# Mutating a nanobody against a DUF2470 protein

The target is a DUF2470 domain-containing protein from Actinomycetes, possibly one domain of a longer chain. Its binding site is mostly helical, with adjoining loops and many charged side chains.

Target sequence: MNPFTPDVVTAIMRHMNGDHADDCRVICQGLGRQPGATAAAMTGMDAAGMEFEATVDGAPVPVRVPFRATLTERRQVRAEAAWMYRESCALLGVTPRPDAS

The binder is a 123-residue nanobody, numbered sequentially rather than by an antibody scheme.

Starting sequence: QVQLQESGGGLVQAGGSLRLSCTTSGLTLSNYELSWFRQAPGEEREFVGAIFGSIGSTDYADSVKGRFTISRDNAKNTFYLQMNSLKTEDTAVYYCAALRLKDWLRLEPKYYWGQGTQVTVSS

The predicted pose of the binder on its target:
Amino acid sequence: MNPFTPDVVTAIMRHMNGDHADDCRVICQGLGRQPGATAAAMTGMDAAGMEFEATVDGAPVPVRVPFRATLTERRQVRAEAAWMYRESCALLGVTPRPDAS
Amino acid sequence: QVQLQESGGGLVQAGGSLRLSCTTSGLTLSNYELSWFRQAPGEEREFVGAIFGSIGSTDYADSVKGRFTISRDNAKNTFYLQMNSLKTEDTAVYYCAALRLKDWLRLEPKYYWGQGTQVTVSS
């Protein structure tokens, strides 16, 4: 089974960087272990993890956050990314962004 | 208020084609992940496919790849499931669903659901 096509990866990256750029920063700060990150962008992914470029002290720093399991479907990536954000908030001791109402 | 309503279900012979429509109100389609699910009697609801993003990227379950196509018409607030080469195994109630893209990283995202439309594929 092909885990992800380039089209799917591109769509995920566009979405993460467009609507969830601040969440990318939080993920890099928490699970990505870069608490000094001031910004981040998703740069790629495979079945085992998601790749980012964080800005730390004004310089680019590559960050990889492993998934909890090997993922093969886009819907699994959404669920895992949601967990990565929430877990990173917990690690940082910050309140997650509330659900839109 | 976001609302979704399916239409186009019915009885079709195996090998045939059918197009389902999901008419929406209260949403801008490009801001949502727009999905089709199906549920056969005694089965869990199964993902069929989705379309999302400004350029309309698509994603399909393996069981329907190459046979089903999702499209949308932003001007009509409607998205579609074109089903070709239908099999008896495709018999199910089909549901359309929408997830706001800004809520994509919620742990428990709110999906908006249609009421369902029956598709029956006879041999």

All structures and outcomes here are model predictions, and experiments might disagree. Each mutant is made from and compared with the baseline, the best design so far.

## Leu99 to Gly

What happens when Leu99, in the binder's CDR3 loop, becomes glycine?

Predicted binding is weaker. Leucine only grazes target Arg78, yet the mutant cannot be placed confidently. Glycine may make the loop too flexible.

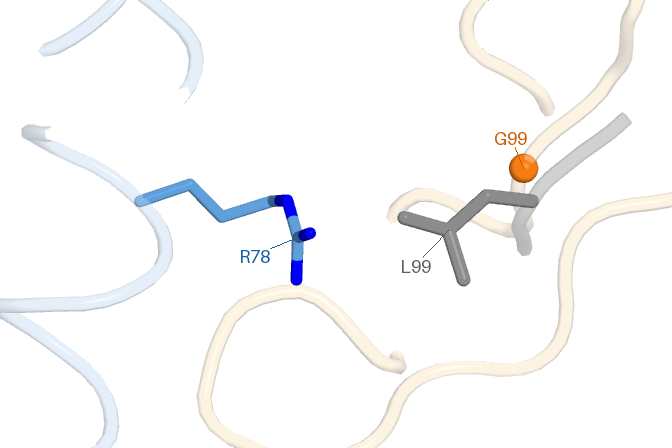
Leu99 to Gly near Arg78, with the old side chain gray, the new one orange and target residues blue. The close-ups each come from a single predicted structure, whose polar contacts are dashed; the discussion ignores those that don't recur across predictions.

## Ala50 to Phe, Arg106 to His, Tyr111 to Lys

How does Phe50 in CDR2 fare alongside His106 and Lys111 in CDR3?

The trio is computed to be unfavorable. Ala50 and Tyr111 brush target Arg74 and Arg78 respectively, while Arg106 forms a salt bridge with target Asp99. No reliable pose emerges, and no single mutation can be blamed.

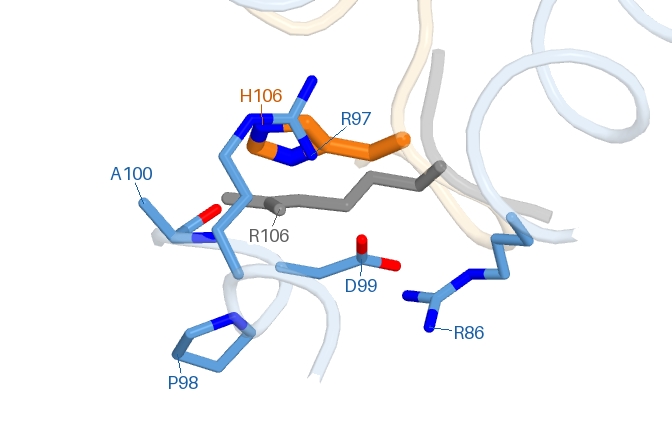
Arg106 to His near target Arg86, Arg97 and Asp99.

## Leu107 to Glu

What does an acid do at CDR3 position 107?

It is predicted to be harmless, without improving on the baseline. Like leucine, glutamate packs against target Arg86, and it adds a salt bridge. The cost of shedding water from the charges may offset that gain.

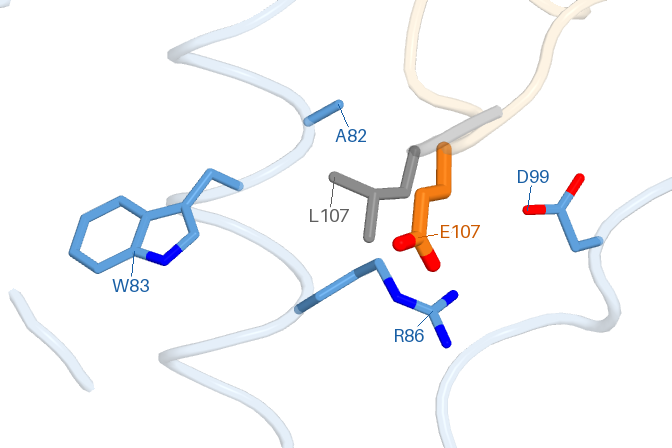
Leu107 to Glu near target Ala82, Trp83 and Arg86.

## Tyr111 to Arg

Can arginine replace CDR3's Tyr111?

The swap is disfavored by the calculation. Tyrosine lightly touches target Arg78, so a positive charge here may be repelled, though the mutant's pose is too uncertain to tell.

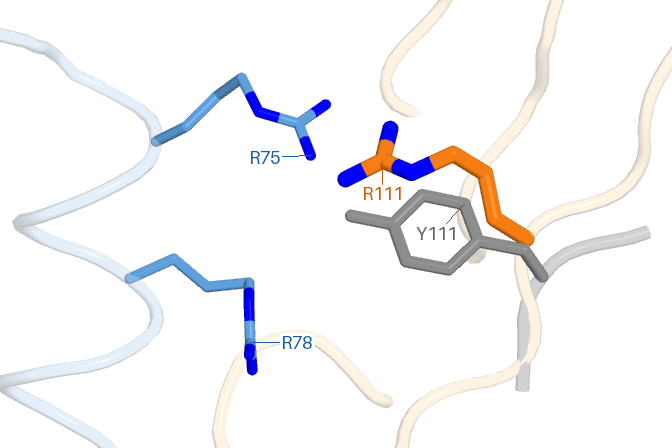
Tyr111 to Arg near target Arg75 and Arg78.

## Trp104 to Glu

What if Trp104 in CDR3 becomes glutamate?

Predicted binding weakens. Tryptophan lies against target Ile12, His15, Met16 and Arg78, and its backbone hydrogen-bonds to Arg78. The mutant has no dependable pose, perhaps because a charged group replaces that broad packing.

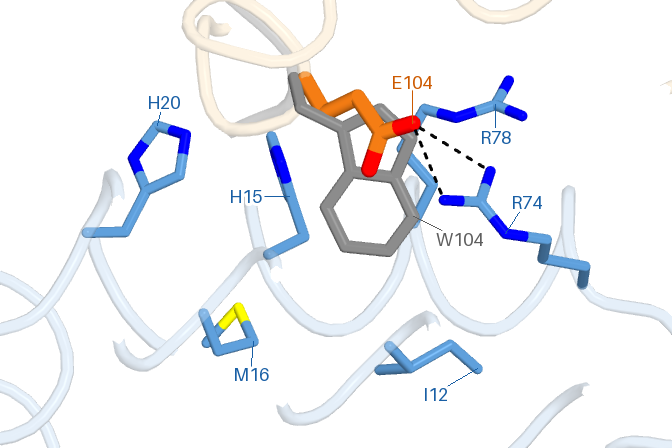
Trp104 to Glu near target Ile12, His15, Met16 and Arg78.

## Leu105 to Arg

How does arginine fare at CDR3 position 105?

It is predicted to be harmful. Leucine nestles among target Met16, His20, Asp23, Ala81 and Ala82. A long, charged side chain probably fits poorly there, and the mutant's placement is uncertain.

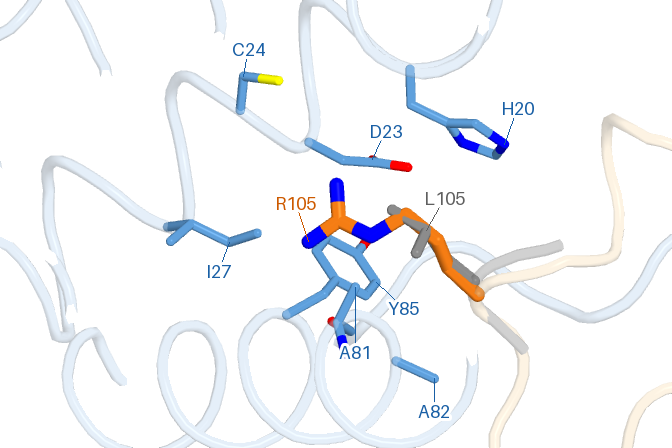
Leu105 to Arg, overlaid on the baseline pose, near target His20, Asp23, Ala81 and Ala82.

## Arg106 to His

What does His106 do on its own?

Predicted binding is about the same, so the baseline stays. Arginine pairs with target Asp99 but sits near the like charges of Arg86 and Arg97. Histidine gives up both features, packs against target Asp99 and Ala100, and hydrogen-bonds to Ala100's backbone. The earlier trio's setback therefore probably involves its other mutations.

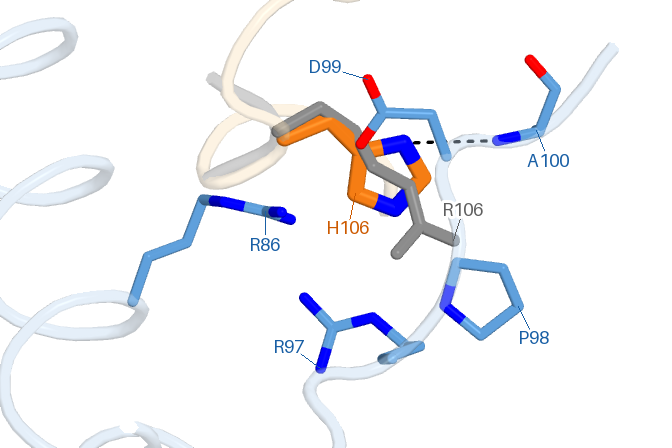
Arg106 to His near target Arg97, Asp99 and Ala100.

## Asp59 to Glu, Arg100 to Met, Trp104 to Thr

What comes of Glu59 in CDR2 with Met100 and Thr104 in CDR3?

Together they are computed to be unfavorable. Asp59 has a salt bridge to target Arg74, Arg100 skims the target's tail, and Trp104 packs broadly. Lost tryptophan packing is a plausible cause, but the pose is unreliable and no mutation is isolated.

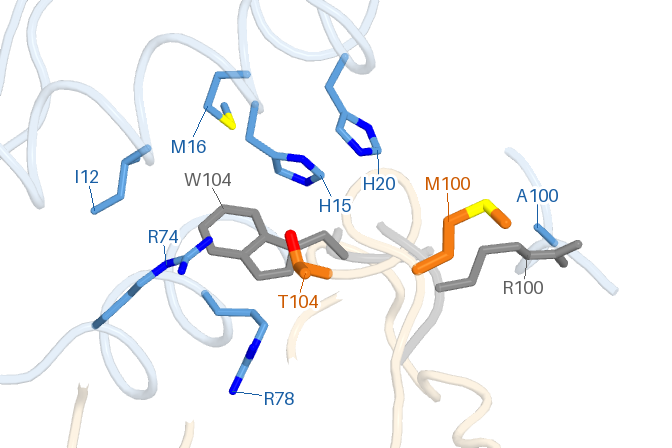
Trp104 to Thr and Arg100 to Met near target His15, Met16, Arg78 and Ala100.

## Arg106 to Ile

What about isoleucine at CDR3 position 106?

Predicted binding is much stronger, and this mutant becomes the baseline. Isoleucine loses the salt bridge but keeps the packing on target Asp99 and the backbone hydrogen bond to Arg78, while binder Leu107 gains contact with target Trp83. Relief from the nearby target arginines may help, but histidine offers that too, so isoleucine's branched, nonpolar shape probably matters.

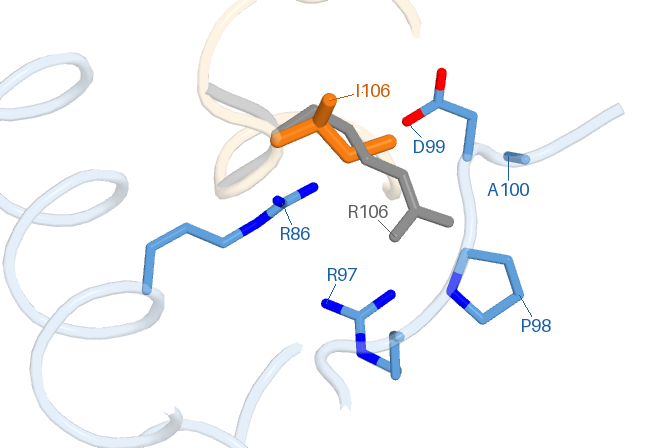
Arg106 to Ile near target Arg86, Arg97 and Asp99.

## Trp104 to Phe

How does a smaller aromatic ring do at CDR3 position 104?

It is strongly disfavored by the calculation, with no convincing pose. Phenylalanine may be unable to reproduce tryptophan's reach across target Ile12, His15, Met16 and Arg78.

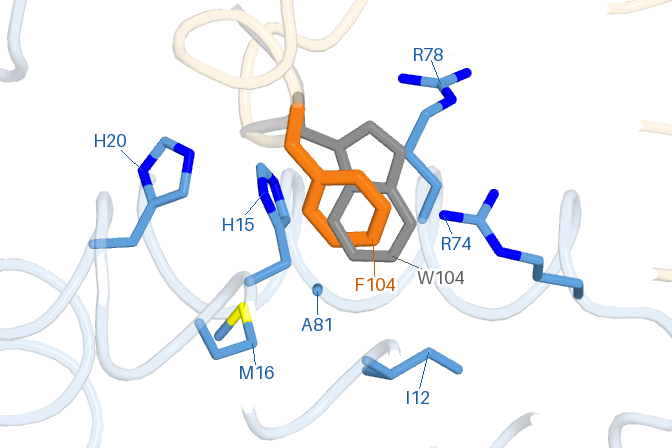
Trp104 to Phe near target Ile12, His15, Met16 and Arg78.

## Leu99 to Phe, Leu105 to Ile, Leu107 to Gln

What if three CDR3 leucines change at once?

The set is predicted to be very harmful. Leu99 grazes target Arg78, Leu105 fills its pocket, and Leu107 rests on target Ala82, Trp83 and Arg86. The mutant cannot be positioned reliably, and the loss could come from any of the three.

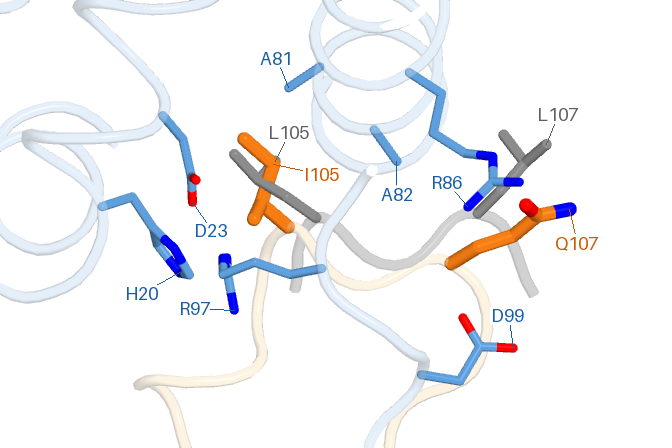
Leu105 to Ile and Leu107 to Gln near target His20, Ala82 and Arg86.

## Leu107 to Ala

What follows from trimming CDR3's Leu107 to alanine?

Predicted binding is far weaker. Alanine still touches target Arg86 but loses Ala82 and Trp83, suggesting that this pose depends on a longer side chain here.

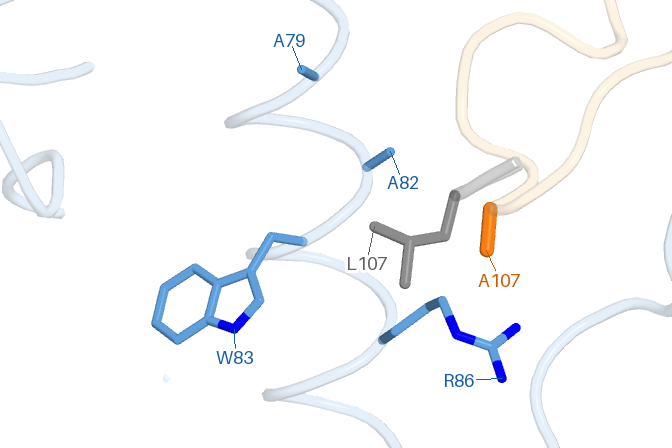
Leu107 to Ala near target Ala82, Trp83 and Arg86.

## Asp59 to Asn, Leu105 to Gly, Ile106 to Phe

How does Asn59 in CDR2 combine with Gly105 and Phe106 in CDR3?

The combination is computed to be highly unfavorable. It removes the charge paired with target Arg74, strips away Leu105's packing and enlarges the residue beside target Asp99. No trustworthy pose results, and the effects cannot be separated.

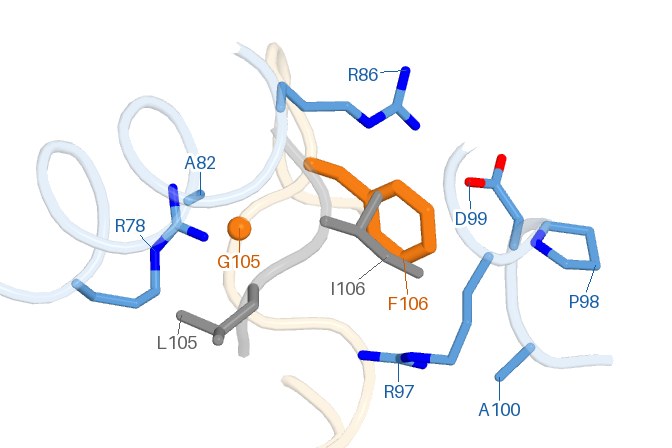
Leu105 to Gly and Ile106 to Phe, overlaid on the baseline pose, near target Ala82, Arg97 and Asp99.

## Asp103 to Asn

What happens when CDR3's Asp103 becomes an amide?

The mutation is predicted to be helpful and joins the baseline. Aspartate hardly reaches target Arg78 and Ala100, whereas asparagine packs against target Asp99 and Ala100 and hydrogen-bonds to Ala100's backbone. Losing the negative charge probably eases the approach to Asp99. Binder Arg100 also settles against the target's tail.

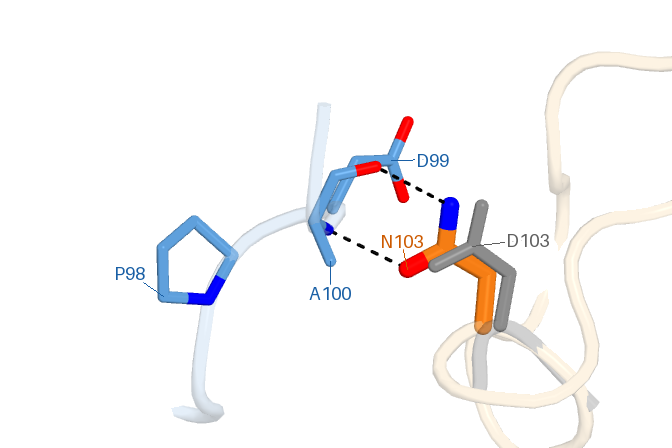
Asp103 to Asn near target Pro98, Asp99 and Ala100.

## Leu105 to Met

Can methionine stand in for Leu105 in CDR3?

Predicted binding becomes much weaker. Methionine keeps most of leucine's contacts but loses target Ala82. Elsewhere, binder Phe37 leaves target Arg75 and Trp104 leaves target Ile12, although CDR2 gains contacts. The pocket seems to prefer leucine's shape, but these changes do not fully explain so large a drop.

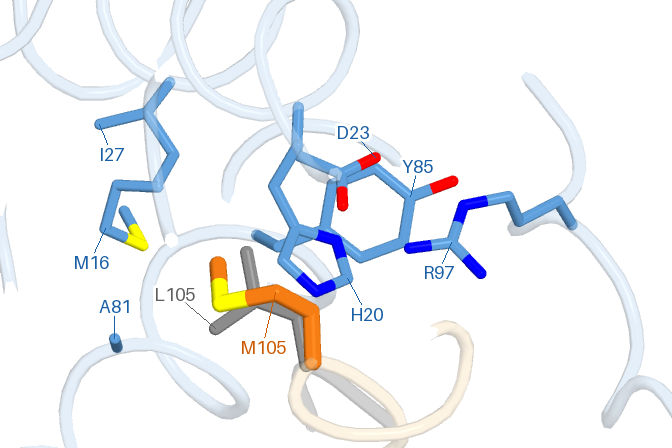
Leu105 to Met near target Met16, His20, Asp23 and Ala81.

## Ser54 to Asp, Trp104 to Gln, Leu107 to Ala

What results from Asp54 in CDR2 with Gln104 and Ala107 in CDR3?

The trio is favored by the calculation and becomes the baseline. The pose shifts. Where serine has no steady contact, Asp54 forms a salt bridge with target Arg74 and a hydrogen bond with His15. Gln104 gives up most of tryptophan's packing but still touches target Arg78, and its backbone bonds to His20. Ala107 trades target Ala82 and Trp83 for Arg86 and a backbone bond to Asp99.

Binder Glu33 switches its salt bridge from target Arg74 to Arg78, and Ile55 gains target Asp7 and Val8. The new arrangement may explain why Ala107, costly alone, is now tolerated, but no single mutation earns the credit.

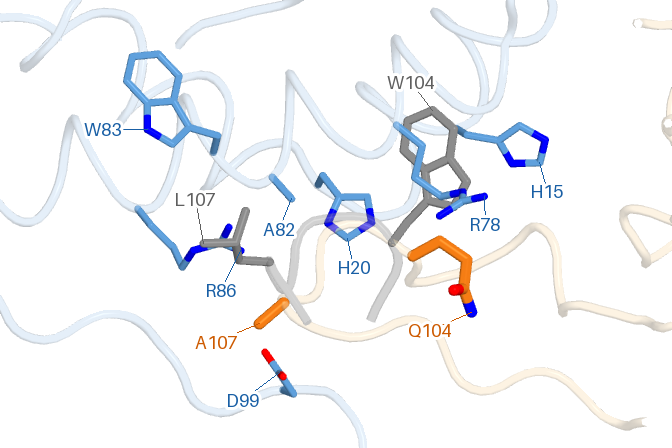
Trp104 to Gln and Leu107 to Ala near target His20, Arg78, Arg86 and Asp99.

## Glu33 to Trp

What does tryptophan do at CDR1 position 33?

It is predicted to be severely harmful, and the pose becomes uncertain. Tryptophan cannot keep glutamate's salt bridge with target Arg78, and its bulk may crowd the interface.

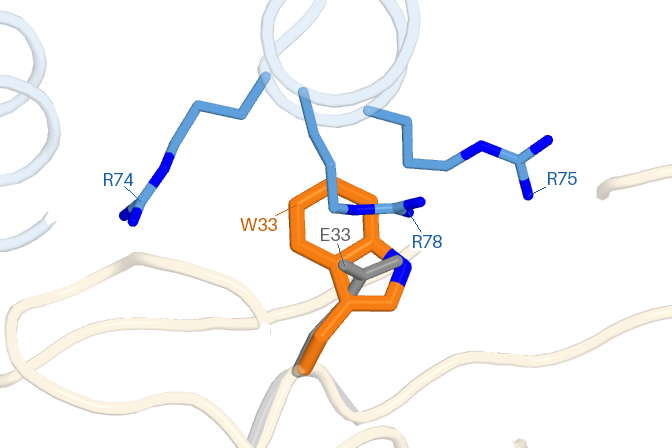
Glu33 to Trp, overlaid on the baseline pose, near target Arg74, Arg75 and Arg78.

## What the target wants

The best design carries Ser54 to Asp, Asp103 to Asn, Trp104 to Gln, Arg106 to Ile and Leu107 to Ala. Its predicted binding is far stronger than the starting design's, with a confidently modelled interface.

Final sequence: QVQLQESGGGLVQAGGSLRLSCTTSGLTLSNYELSWFRQAPGEEREFVGAIFGDIGSTDYADSVKGRFTISRDNAKNTFYLQMNSLKTEDTAVYYCAALRLKNQLIAEPKYYWGQGTQVTVSS

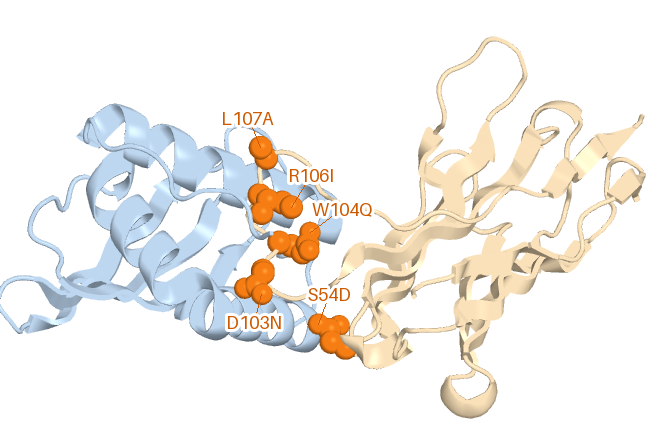
The final complex, with the target pale blue, the binder pale orange and mutated side chains as orange spheres.

The predictions favor leucine at binder position 105, packed among target Met16, His20, Asp23, Ala81 and Ala82. They favor isoleucine at 106 beside target Asp99, and neutral asparagine at 103, whose backbone bonds to target Asp19 in the final pose. Acids suit the target's arginines, with Glu33 meeting Arg78 and Asp54 meeting Arg74. Binder Phe47, Phe52 and Ile55 add nonpolar packing.

Positions 104 and 107 depend on context: the original pose prefers tryptophan and a long side chain, while glutamine and alanine are favored as a set with Asp54. The calculations argue against replacing Leu105, or placing glycine at 99, arginine at 111 or tryptophan at 33.